The target is a STAS domain-containing protein from Myxococcaceae, and its binding site is a largely helical surface that mixes hydrophobic and charged side chains.

Target sequence: MYTFDESLWPLAIVQRSDTTTDSEMESILRSLSKLIHRREPYVLIIDFSRSRPLTHSQRMLLAEHQAQTADLAREYCKGFFVVINSTTARLARAVTSFVRPEADQHEEVASLTEALERAAVRFEQAGVTRGAIIARAQARR

The binder is a 115-residue nanobody that starts as: QLQLVESGGGLVQAGGSMRLSCAASRNIRGFSLGWHRQAPGKQRELVAKIGRFYEDYADSVKGRFTISRDNTKNTVYLQMNSLKVEDTAVYYCAAVDYLLKETYWGQGTQVTVSS

Structure prediction before any mutation:
């Protein structure tokens, strides 16, 4: 199951817990792309901690999305955090290297809570108070 | 190698409509497609783009122009409504291969909007 809650914007959390169809992934990427095109500061968290490996077609969808949004991400993405564990680390690196040509723009973290705490700091540094409040609220859950 | 050929340009009265077409020489499913324009003495500017995940428009054309694609005909379209004299330009079709980061351009089609 793949989850993306648009109501948390400008905080974007994409979580994957088991199998996701290509159609479900495309729908989430469409929603994310729509929000990115608002041209506002945001933070992205991708949670691979419960993920099964992506298929080749799913990796291609991610690459296409990243290429389509790359210029906006350079301007408006204030943080990019990837939640991994020891089992998913190889998968996450393959995905993040493929979809992020500038690998120094992401940070790997061991838990969603850590990602959310760091996202709150990035929102504060960018002057996005609503984002910081949302991220801290999510971290308490 | 991808070849793009624009058609549908010409002369139109202000307030009128026109549809541009761009025929591609092969399958366009893996491309991000767009229209750019260049008025005399100005730099080429993005008008509209269409990818798998989002359609985007320049502010000056939002609500008046619509980009669409027909992958079975390897064709991308620009429907232009409520045309203004300032829309006068050469319109270019563009296709971007998102994996190779290569951009392919058409030769352009003139659109002239008279008052």

All structures and outcomes here are computed, not measured. Residues are numbered sequentially along each chain, without an antibody numbering scheme. Each candidate makes replacements in the template, the best binder so far.

Initially the nanobody engages through its second binding loop, CDR2. Its Phe53 lies against target Glu26, Leu29, Arg30, Leu61, Glu64 and His65, and its Tyr54 against target Ser33, Lys34 and His37. Salt bridges join binder Arg52 to target Glu64 and binder Asp56 to target Arg39.

The first candidate changes glycine 30 to serine, phenylalanine 53 to leucine and tyrosine 54 to tryptophan, and predicted affinity declines. Binder Ser30, in CDR1, meets target Met60, while Leu53 keeps most of the old ring's neighbors. Binder Trp54 reaches target Gln68 but leaves Ser33 and Lys34, and binder Arg52 loses its salt bridge. No single replacement can be blamed.

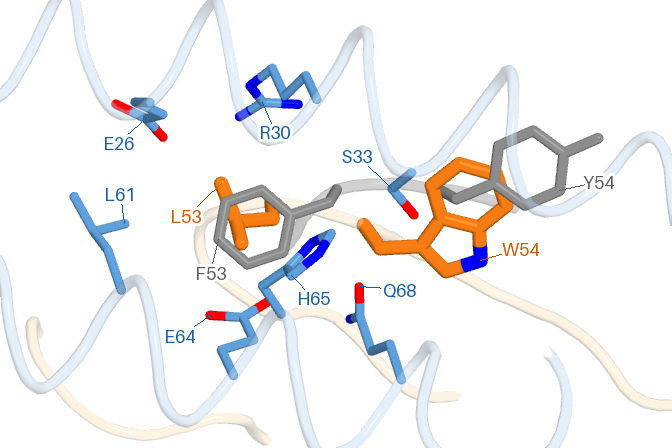
Phenylalanine 53 to leucine and tyrosine 54 to tryptophan, with old side chains gray, new ones orange, and target residues including Leu61 and Gln68 blue. The close-ups each come from a single predicted structure, whose polar contacts are dashed; only those that persist from model to model count as bonds in the text.

A candidate combining glycine 30 to serine, tyrosine 54 to tryptophan and tyrosine 98 to histidine is expected to bind worse. It cannot be placed reliably on the target, so contacts offer no explanation.

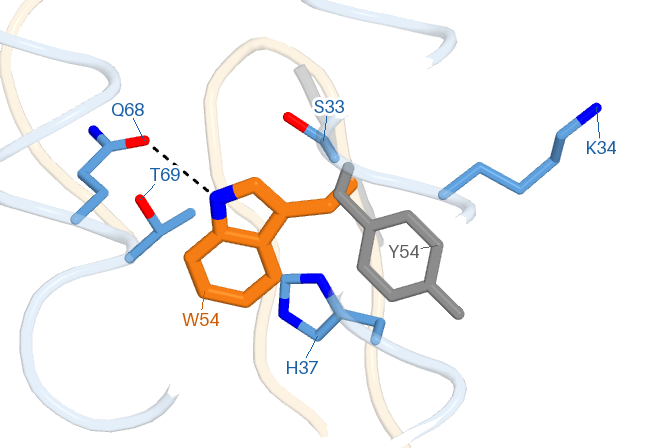
Tyrosine 54 to tryptophan, beside target Ser33, Lys34, His37 and Gln68.

For phenylalanine 53 to leucine, tyrosine 54 to tryptophan and tyrosine 98 to histidine together, the computed verdict is beneficial, and this candidate becomes the template. Binder Leu53 retains all the phenylalanine's neighbors and adds a backbone hydrogen bond with target Glu64, while binder Trp54 hydrogen-bonds to target His37. In CDR3, where Tyr98 only grazed target Ala67, His98 rests against target Ala63, Glu64 and Ala67, and binder Leu99 now reaches target Phe98. This broader footprint may outweigh the loss of the original salt bridges.

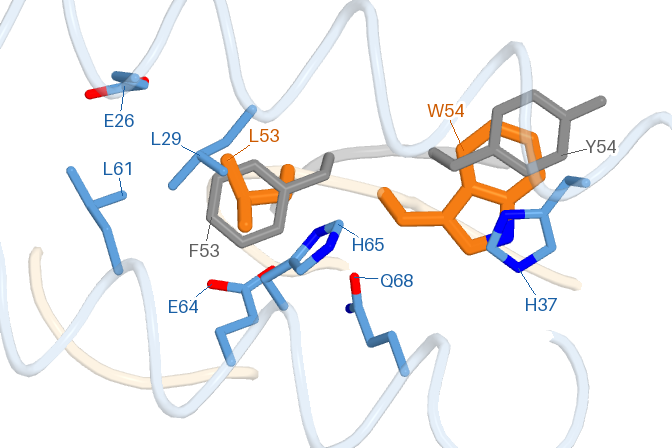
Phenylalanine 53 to leucine and tyrosine 54 to tryptophan, among target Leu29, His37, Leu61 and Glu64.

Changing leucine 53 to threonine, tryptophan 54 to glutamate and histidine 98 to valine yields a much looser predicted binder. No dependable complex emerges. All three original side chains lie against the target's helices, and smaller substitutes probably cover that surface poorly.

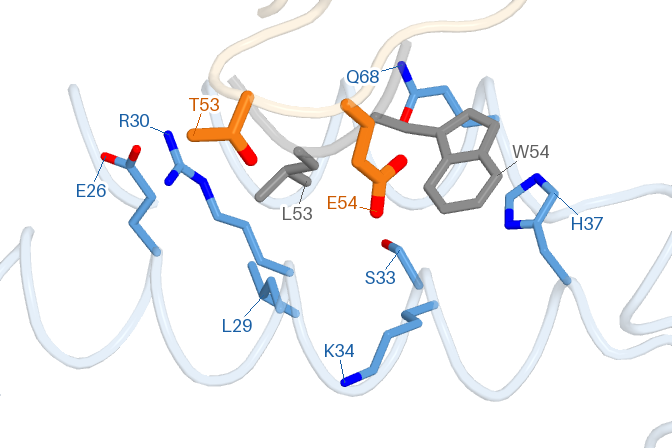
Leucine 53 to threonine and tryptophan 54 to glutamate, overlaid on the template's pose near target Leu29, His37 and Gln68.

When glycine 30 to serine, serine 32 to valine and leucine 99 to alanine are introduced, modelled binding weakens. The nanobody shifts, bringing its Val32 against target Gln68 and moving its Arg52 salt bridge from target Glu26 to Glu64. Binder Ala99 loses the leucine's contacts with target Met60, Ala63 and Phe98, plausibly because a methyl group cannot span this hydrophobic patch.

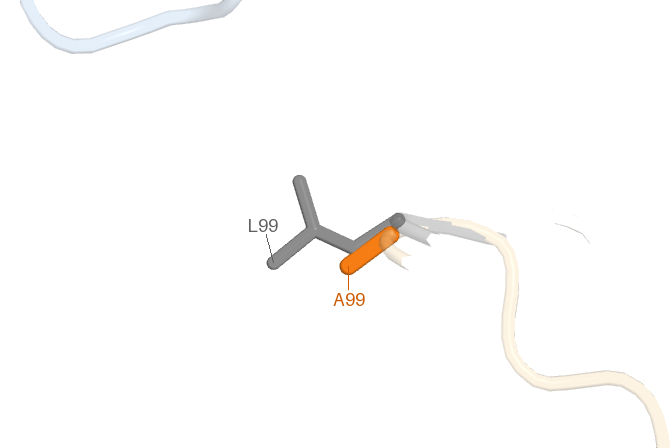
Leucine 99 to alanine, with the template overlaid on the new pose and no target residue near enough to draw.

With serine 32 to lysine, glycine 51 to arginine and leucine 53 to asparagine, predicted binding is far worse. The model settles on no trustworthy arrangement. Binder Ser32 and Gly51 sit at the fringe of target Glu64, where long side chains may crowd the interface, and a polar asparagine seems ill suited to target Leu29 and Leu61.

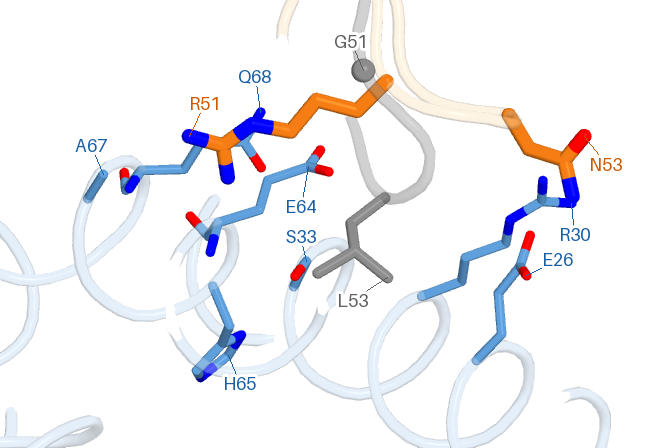
Leucine 53 to asparagine and glycine 51 to arginine, overlaid on the template's pose near target Glu26, Glu64 and Gln68.

For glycine 30 to serine alone, computed affinity falls steeply. Binder Gly30 only brushes target Met60, yet the serine candidate has no reliable placement. Glycine permits backbone conformations that other residues disfavor, so loop shape may be at stake. Serine may likewise have burdened the earlier candidates carrying it.

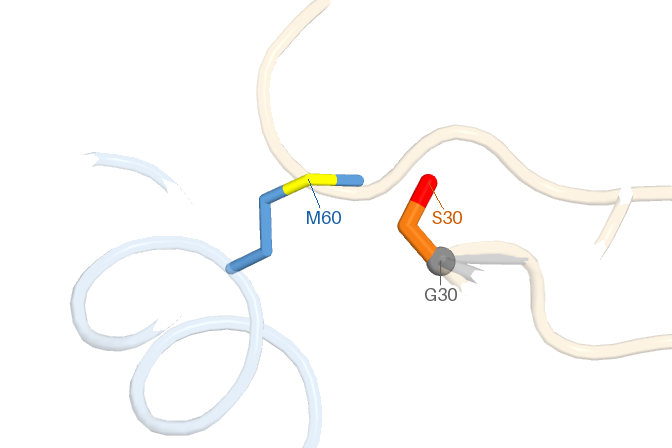
Glycine 30 to serine, overlaid on the template's pose beside target Met60.

The valine 96 to arginine candidate is expected to bind far worse. Neither side chain at this CDR3 position keeps contact with the target, but the nanobody moves, and its Arg52 leaves target Glu26, Arg30 and Ser57 for a salt bridge with Glu64. The large, charged replacement may act indirectly by disturbing CDR3.

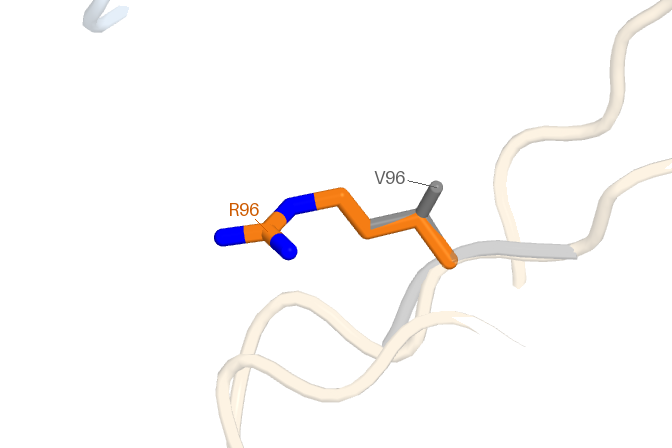
Valine 96 to arginine, with the template overlaid on the new pose and no target residue within drawing range.

For serine 32 to isoleucine, tryptophan 54 to serine and leucine 99 to isoleucine, the predicted effect is strongly detrimental. The complex is too uncertain to interpret, although removing the binder's indole ring from target Lys34, His37 and Gln68 is one plausible cost.

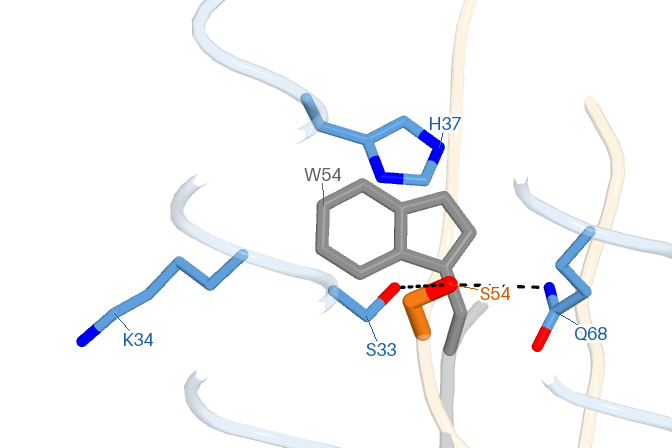
Tryptophan 54 to serine, with target Ser33, Lys34, His37 and Gln68.

Applying arginine 52 to lysine, leucine 53 to isoleucine and tryptophan 54 to serine gives a looser binder in the model. Binder Lys52 preserves the salt bridge with target Glu26 but lacks the hydrogen bond to Ser57. Binder Ile53 loses target Leu61, and binder Ser54 holds only target Gln68. Keeping the charge apparently does not compensate for thinner packing.

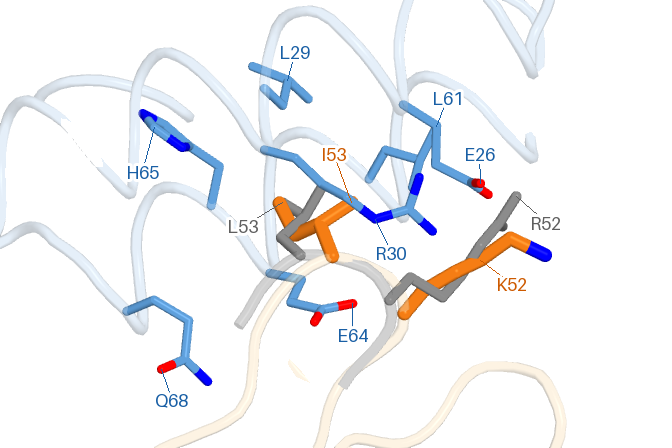
Leucine 53 to isoleucine and arginine 52 to lysine, among target Glu26, Leu29, Leu61 and Glu64.

When arginine 29 to isoleucine enters the template, predicted binding is weakened. Binder Arg29, in CDR1, skims target Glu26, whereas isoleucine makes no lasting contact. A loose attraction between opposite charges may be lost.

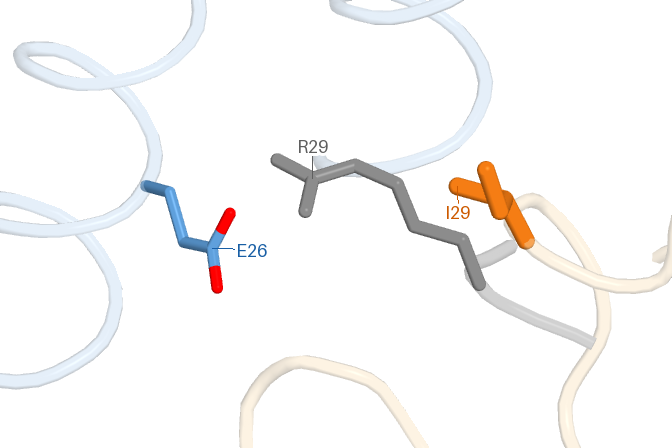
Arginine 29 to isoleucine, near target Glu26.

With leucine 99 to lysine, computed binding is worse. The binder's leucine nestles against target Met60, Ala63 and Phe98, but lysine scarcely reaches Met60, as might be expected of a charged group facing a nonpolar patch. The pose also changes, bringing binder Lys49 near the similarly charged target Arg39.

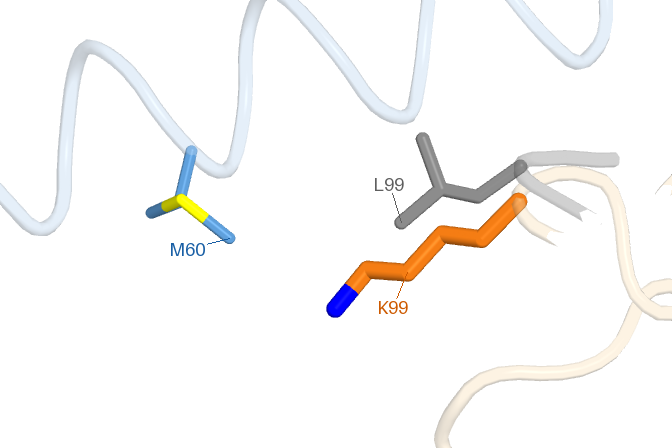
Leucine 99 to lysine beside target Met60, with the template overlaid on the new pose.

For histidine 98 to arginine, predicted affinity drops sharply. Although target Glu64 offers an opposite charge nearby, no convincing complex forms. The compact histidine ring may fit against target Ala63 and Ala67 better than a long, flexible arginine.

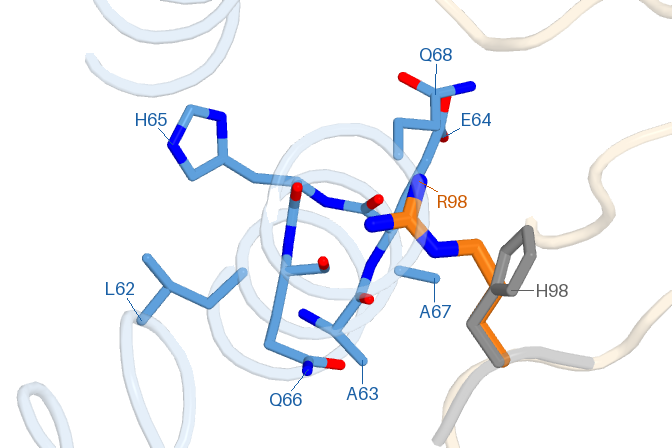
Histidine 98 to arginine, overlaid on the template's pose along target Ala63, Glu64 and Ala67.

The candidate with isoleucine 28 to threonine, leucine 53 to phenylalanine and leucine 99 to alanine is expected to bind less well. Binder position 28 has no stable target contact either way. In a shifted pose, binder Phe53 lacks the leucine's packing and backbone hydrogen bond with target Glu64, and binder Ala99 again leaves the hydrophobic patch. Either loss could contribute.

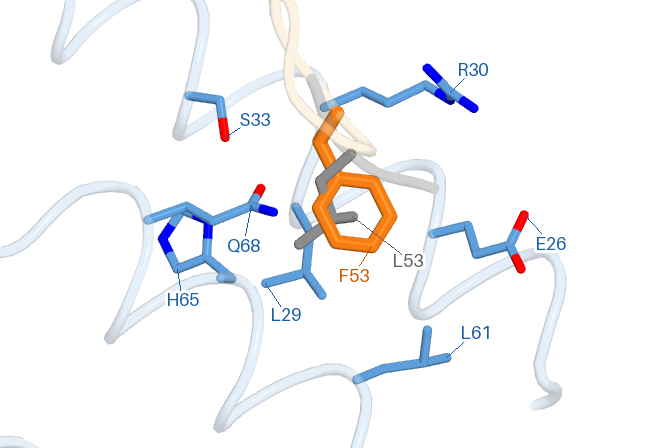
Leucine 53 to phenylalanine, among target Glu26, Leu29, Arg30, Leu61 and His65.

For arginine 29 to isoleucine, serine 32 to valine and leucine 33 to valine, the computed verdict is favorable, and all three pass into the template. Of these CDR1 residues, only Val32 steadily touches the target, at Gln68. As the nanobody repositions, its Trp54 hydrogen-bonds to that glutamine, its Asp56 meets target His37, and its Arg52 exchanges target Glu26 for Glu64. Binder Ile29 is unfavorable alone, and Val32 and a similar shift appear in an earlier losing candidate, so the gain may depend on the combination or on an indirect effect of Val33.

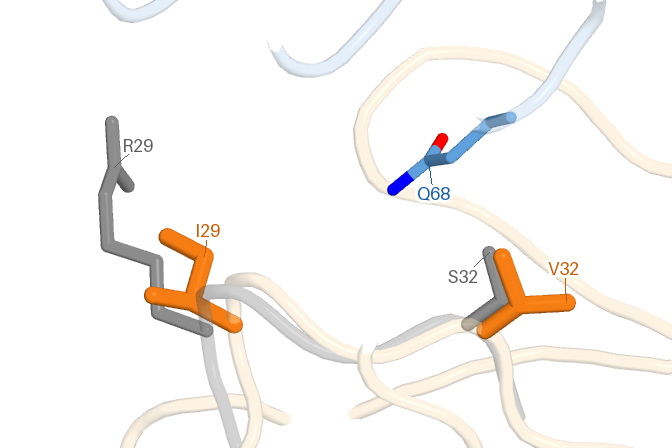
Serine 32 to valine and arginine 29 to isoleucine, with target Gln68 and the template overlaid on the new pose.

Glycine 51 to alanine, applied to this template, yields a tighter predicted binder and is kept. Both versions of this CDR2 residue make only glancing contact with target Gln68, so the contacts do not explain the gain. The added methyl group may steady the loop.

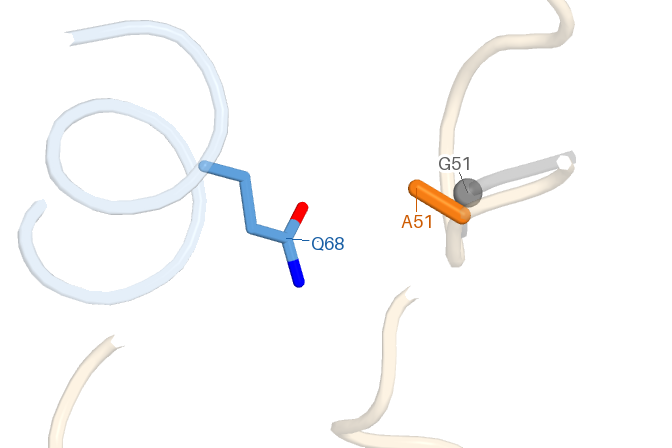
Glycine 51 to alanine, near target Gln68.

This candidate is the best overall, with a confidently modelled interface and far better predicted binding than the starting nanobody. It carries the new residues Ile29, Val32, Val33, Ala51, Leu53, Trp54 and His98.

Final sequence: QLQLVESGGGLVQAGGSMRLSCAASRNIIGFVVGWHRQAPGKQRELVAKIARLWEDYADSVKGRFTISRDNTKNTVYLQMNSLKVEDTAVYYCAAVDHLLKETYWGQGTQVTVSS

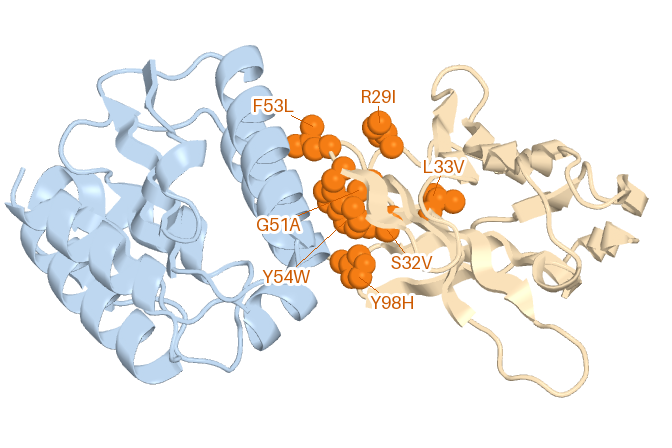
The whole final complex, with the target pale blue, the binder pale orange and side chains that differ from the start as orange spheres.

For this target, the predictions favor an interface centered on CDR2. Binder position 53 suits a hydrophobic leucine, lying against target Glu26, Leu29, Arg30 and Leu61, and binder position 54 suits a large aromatic ring spanning target Ser33, His37 and Gln68. Complementary charges flank them, with binder Arg52 facing target Glu64 and binder Asp56 facing target Arg39. CDR3 supplies a compact His98 and a nonpolar Leu99, which in the final pose together cover target Ala63, Glu64, Ala67 and Gln68. CDR1 meets target Gln68 through the side chain of binder Val32 and a backbone hydrogen bond from Gly30.

The predictions also favor alanine over glycine at binder position 51. Single replacements argue against serine at binder position 30, arginine at 96 or 98, and lysine at 99, and against isoleucine at 29 without its accompanying CDR1 changes. Combined replacements suggest, less firmly, avoiding small or polar side chains at 53 and 54 and alanine at 99.